# Side-chain swaps in a minibinder for a terminase small subunit

The site on the Ravarandavirus terminase small subunit poses a problem of mixed chemistry. Its helices present leucine, methionine and other nonpolar side chains among lysines and acidic residues, so a binder must cover the greasy surface while accommodating the charges beside it. All structures and binding effects described here are model predictions, not experimental findings.

Target sequence: MPKKIHLELIDLQAADMIARGRSREEVIRHFGKSKGWLEGLFKRQEFVDQVDTCRKNYMASIQQATQQNIFEDIQYSREKTRELRNVLMDLSIEMLGKSHSAITTITDDEIEALSPMQKAQFAKMSAEVAEKAISLNDQVLGLAKLQKSMEEIQKLGGFGNYAAITVPAEVSE

Starting binder: MTEELRDLLKRLAKSKDADEQIELAREMKDIVKEMDDDDIVDKILEMIDLAIEILEFFNEISKRR

Predicted complex (target, then binder):
């Protein structure tokens, strides 16, 4: 049986400080020890292994905090995208509604009484409203698909599950 | 910014006066112009401009009734 000496609490604390990036001089000053004390610790494999363990735990902690920050940023962006989409959709609906109301307020007799030039302008305006409504709806649908994609990421617990995220088979619907 | 657009939209929906509707549309245009310059904002500005043009055209015709 090897005569291994277990790491004392101060040795464990020193390993943690090293793993977090503190210099050897900082560690020595913190514990009021000598340079030789810490040099002796680094010659022991159980101390080197403990530093590696502390480093892995520290990096996992940073990774977890980073993932939370990324998730919060995605959530904020999703909310702003949804708010913009809703306002732009309502704006589209209201503008089309007022345009349609203006067009339907004029009577068939008044339309018939328009000059040939005015009739052509009326037809052109009606076609342009339809064309722009179609173009805007295509853009709004793209934003809705982005919002769905961001919601799927959130349901899967954030960034770490990207490989499991799939576009729904019904996207072509 | 979206709160301002929501307020203007509520006022536009309740409006029955074509001159008021045109003014509200111009106010909304000014707010949308300040948004990030991307493809959807440009398309909405074109939509607002067309709506104003249509409202002005038919408002002129209605006044001659």

The binder has 65 residues in three helices. Positions up to 65 below belong to the binder, and residues numbered 80 or higher belong to the target. Each candidate is built from and compared with the template, the best design so far.

## A to L at position 51

The binder with A to L at position 51 is a stronger predicted hit than the starting design. In helix 3, A51 reaches only the target's M95, whereas L51 also meets K98. The longer side chain probably fills space beside the methionine and the lysine's hydrocarbon stem. This candidate becomes the template.

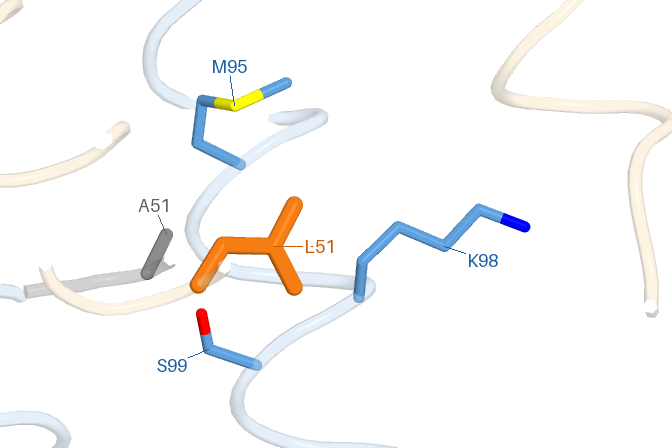
A to L at position 51 near target M95, K98 and S99, with the old side chain gray, the new one orange and target residues blue. Here and below, any dashes link polar atoms that lie close in one sampled model; the text goes by what most predictions agree on, which may be fewer bonds.

## L to H at position 9

Introduced into helix 1, L to H at position 9 improves predicted binding. Both side chains lie against target D90, L91 and E94, but a polar ring plausibly suits the two acids better than leucine does. Binder A13 gains contact with E94, while R6 loses its salt bridge to D90. The swap is kept.

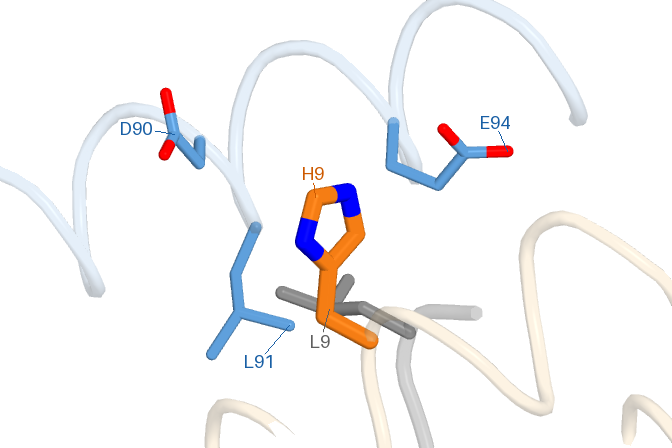
L to H at position 9, beside target D90, L91 and E94.

## F to I at position 57 and F to L at position 58

With F to I at position 57 and F to L at position 58, the template is expected to remain the better binder. In helix 3, I57 keeps target Q121 and M125 but gives up L114, Q118 and F122. L58 keeps A102 and I106 but loses I103 and F122. The smaller side chains appear to underfill this largely nonpolar patch, although their separate effects are unresolved. Neither is kept.

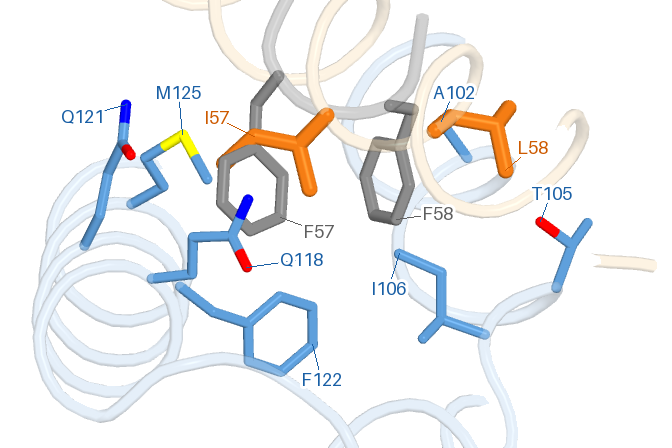
F to I at position 57 and F to L at position 58, with target A102, I106, F122 and M125.

## M to F at position 47

After M to F at position 47, modelled binding deteriorates. This helix 3 methionine touches target S92 and K132, and phenylalanine adds L96 and L136. The broader contact does not explain the decline, though a rigid, wholly nonpolar ring may suit these partly polar surroundings less well. M47 stays.

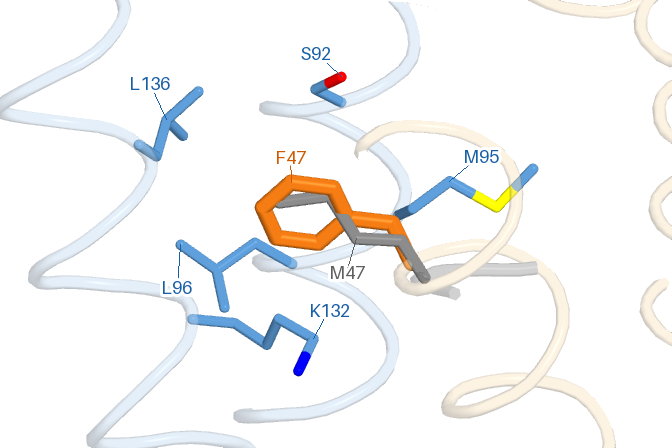
M to F at position 47, among target S92, L96, K132 and L136.

## I to V at position 61

The sequence containing I to V at position 61 is predicted to bind about as tightly as the template. Near the end of helix 3, either residue reaches target L114, so isoleucine's extra carbon seems dispensable. The template is unchanged.

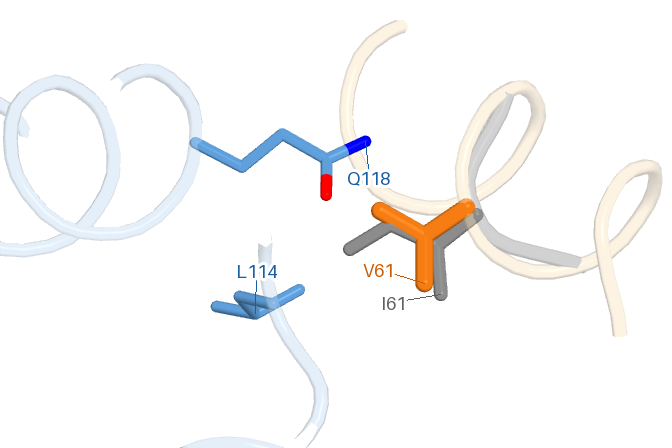
I to V at position 61, near target L114 and Q118.

## L to E at position 12 and R to A at position 64

The binder with L to E at position 12 and R to A at position 64 is a far weaker predicted hit. No reliable bound arrangement emerges, so new contacts cannot be described. In the template, L12 of helix 1 rests against target E94 and K98 and hydrogen-bonds to K98 through its backbone, while R64 of helix 3 only grazes Q118. Placing an acid beside E94 is a plausible cause, but it is not tested alone. Both swaps are dropped.

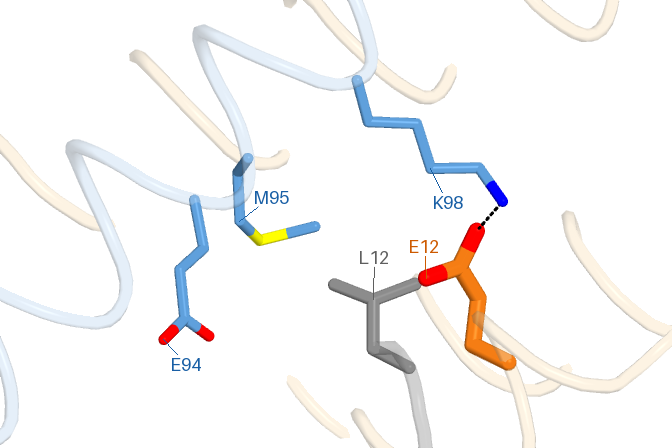
L to E at position 12, with target E94, M95 and K98.

## Q to S at position 21 and I to R at position 61

Introduced together, Q to S at position 21 and I to R at position 61 severely impair predicted binding. In helix 2, serine loses the contact that glutamine makes with target K98, and the backbone hydrogen bond from binder A13 to K98 also disappears. R61 still meets L114 but brings a charge to a nonpolar partner. Either swap could be responsible, and neither is kept.

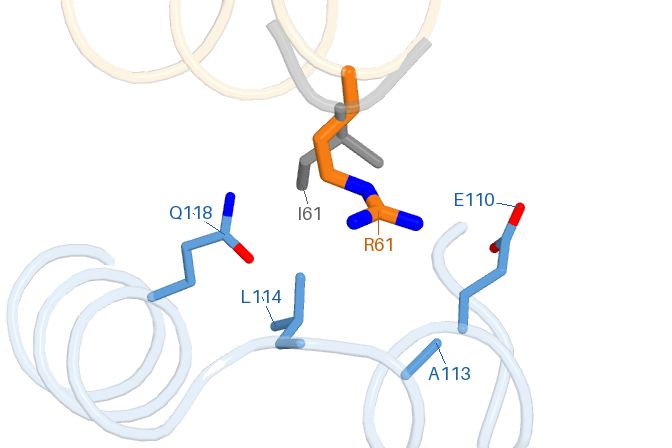
I to R at position 61, near target E110, A113, L114 and Q118.

## T to I at position 2 and I to V at position 44

With T to I at position 2 and I to V at position 44, the candidate is expected to outperform the template. At the start of helix 1, T2 touches target V87, whereas I2 lies against E83 and L84. In helix 3, V44 preserves the contact with L88, and nearby I40 and M47 gain M89 and M95, respectively. Better nonpolar packing may underlie the joint gain. Both swaps are carried forward.

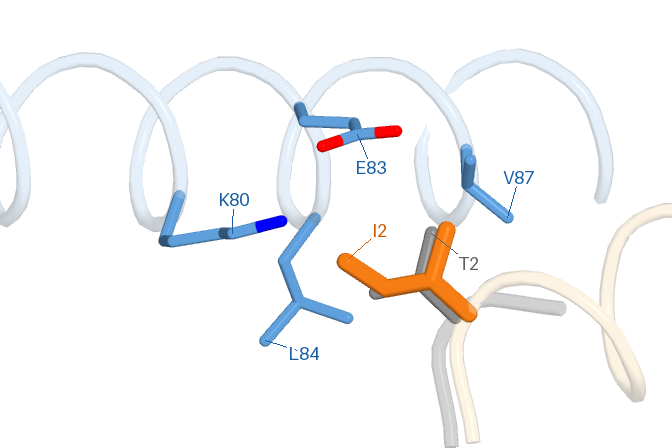
T to I at position 2, near target K80, E83, L84 and V87.

## L to R at position 50 and F to W at position 58

After L to R at position 50 and F to W at position 58, modelled binding deteriorates sharply. In helix 3, R50 forms a salt bridge with target E128 but gives up V129. W58 keeps I106 and reaches T105, losing A102, I103 and F122, which suggests that the larger ring does not fit where phenylalanine sits. The loss cannot be assigned to one swap, and the template stands.

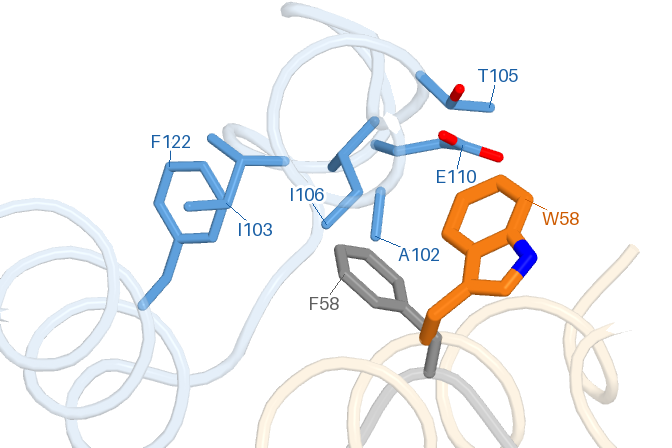
F to W at position 58, with target A102, I103, T105, I106 and F122.

## D to S at position 38 and I to A at position 48

The sequence containing D to S at position 38 and I to A at position 48 is predicted to bind more tightly. In the loop before helix 3, serine forfeits the salt bridge between D38 and target R85. Within that helix, A48 still touches M95, while binder L12 gains M95 and M47 gains L96. Less bulk may let these neighbours settle closer, although neither swap is isolated. Both enter the template.

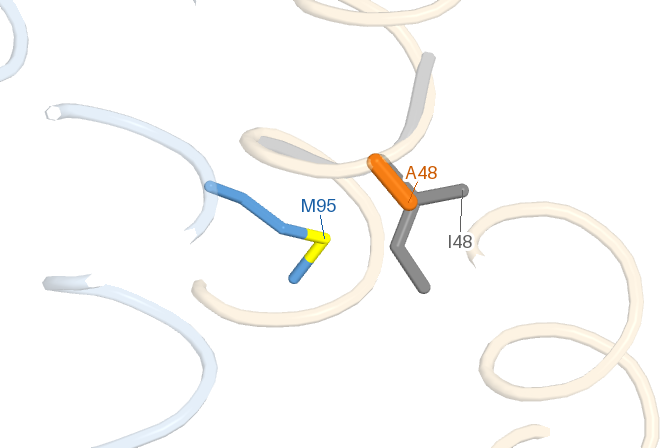
I to A at position 48, beside target M95.

## V to A at position 41 and E to R at position 53

The binder with V to A at position 41 and E to R at position 53 is a comparable predicted hit to the template. Both positions are in helix 3, where residue 41 only brushes target L88 in either form. R53 replaces a like-charge approach to E128 with a salt bridge but loses contact with M125. Neither swap is adopted.

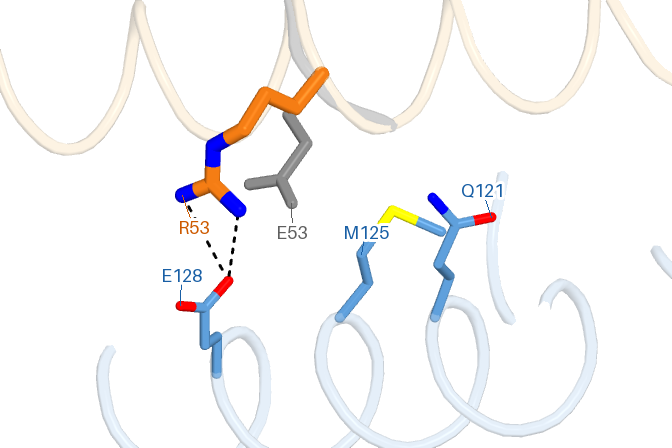
E to R at position 53, near target Q121, M125 and E128.

## R to H at position 6 and R to M at position 65

Introduced together, R to H at position 6 and R to M at position 65 have little effect on predicted binding. In helix 1, H6 keeps target V87 but loses arginine's salt bridge to E83, which therefore seems dispensable. Residue 65, at the chain's end, is marginal to the interface before and after. The template is retained.

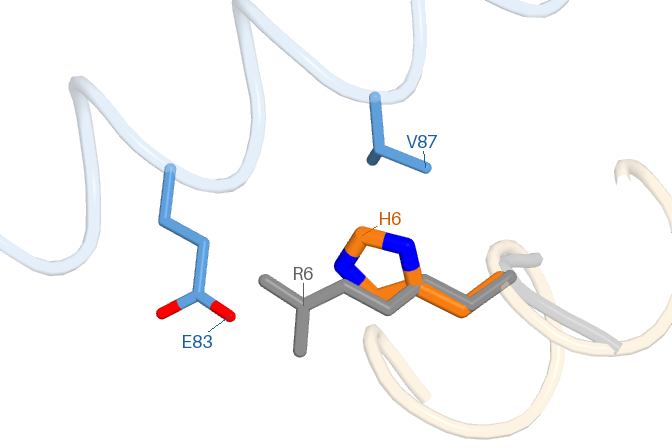
R to H at position 6, beside target E83 and V87.

## L to V at position 51

With L to V at position 51, the template is expected to remain by far the better binder. L51 now spans target M95, K98 and S99, while valine, like the original alanine, reaches only M95. Hydrogen bonds from binder H9 to E94 and K43 to S135 also vanish. Reach appears to matter here, and valine's branching near the backbone is also less suited to a helix. L51 stays.

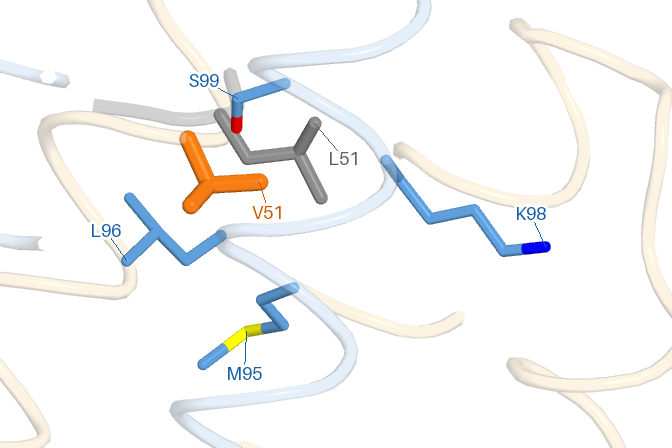
L to V at position 51, with target M95, L96, K98 and S99.

## E to R at position 53

After E to R at position 53 alone, modelled binding remains comparable. The salt bridge to target E128 forms again, while residue 53 loses M125 and binder F57 loses L114. Lost packing may offset the better charge pairing. The swap is not kept.

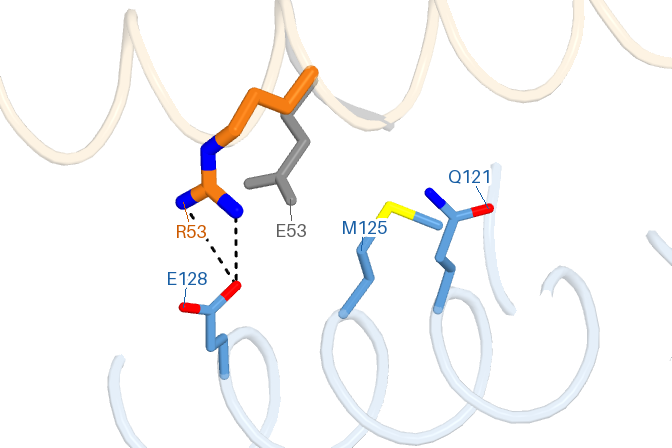
E to R at position 53, with target Q121, M125 and E128.

## R to N at position 6 and M to Y at position 47

The sequence containing R to N at position 6 and M to Y at position 47 is predicted to bind with about unchanged tightness. N6 keeps target V87 and loses E83. Y47 retains methionine's contacts with S92, M95, L96, K132 and L136 and adds a hydrogen bond to the K132 backbone. That bond may explain why tyrosine seems tolerated where phenylalanine is not, though the template and accompanying swap differ. Neither swap is adopted.

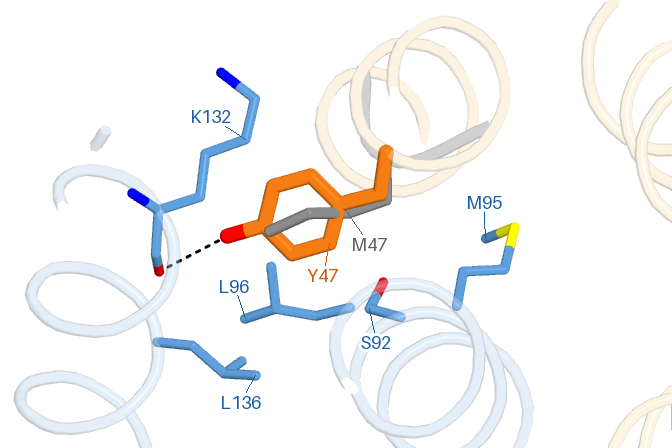
M to Y at position 47, among target S92, M95, L96, K132 and L136.

## Q to E at position 21 and R to K at position 65

The binder with Q to E at position 21 and R to K at position 65 is a comparable predicted hit. E21 keeps the contact with target K98 and adds a salt bridge, perhaps offset by the loss of binder A13's backbone hydrogen bond to that lysine. K65 makes no lasting contact, where arginine skims A113 and L114. The template is unchanged.

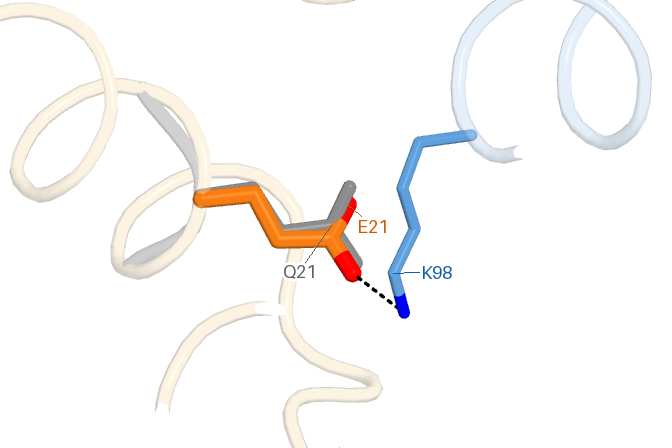
Q to E at position 21, beside target K98.

## The final design and what the predictions favor

The best design carries I2, H9, S38, V44, A48 and L51. Its predicted binding is far better than that of the starting design, and its interface is modelled with confidence.

Final binder: MIEELRDLHKRLAKSKDADEQIELAREMKDIVKEMDDSDIVDKVLEMADLLIEILEFFNEISKRR

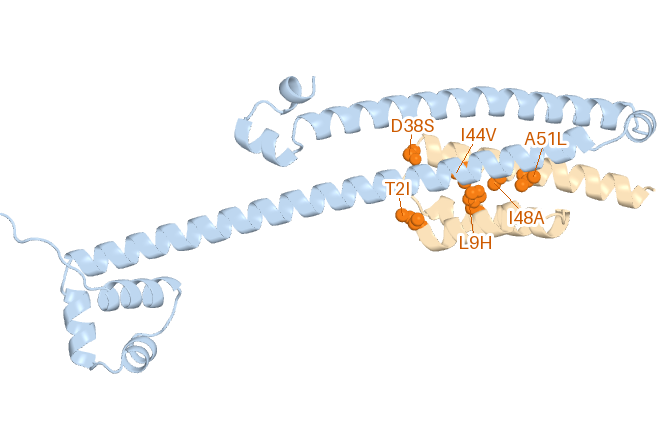
The final complex, with the target pale blue, the binder pale orange and side chains that differ from the start as orange spheres.

The predictions favor a largely nonpolar helix 3 face, with methionine at 47, leucine at 51 against target M95, K98 and S99, and phenylalanines at 57 and 58 around F122. Smaller residues at 44 and 48 and isoleucine at 2 belong to favorable pairs, and position 61 accepts isoleucine or valine. Beside the acidic D90 and E94, histidine is preferred to leucine at 9. The best design also keeps L12 and Q21 against K98.

The predictions argue against shortening residue 51, placing phenylalanine at 47, or shrinking 57 and 58 together. E12, S21, R50, W58 and R61 warrant caution, although each appears only in an unfavorable pair. New salt bridges to E128 or K98 bring no clear predicted gain, so close nonpolar fit appears to matter more at this site than added charge pairs.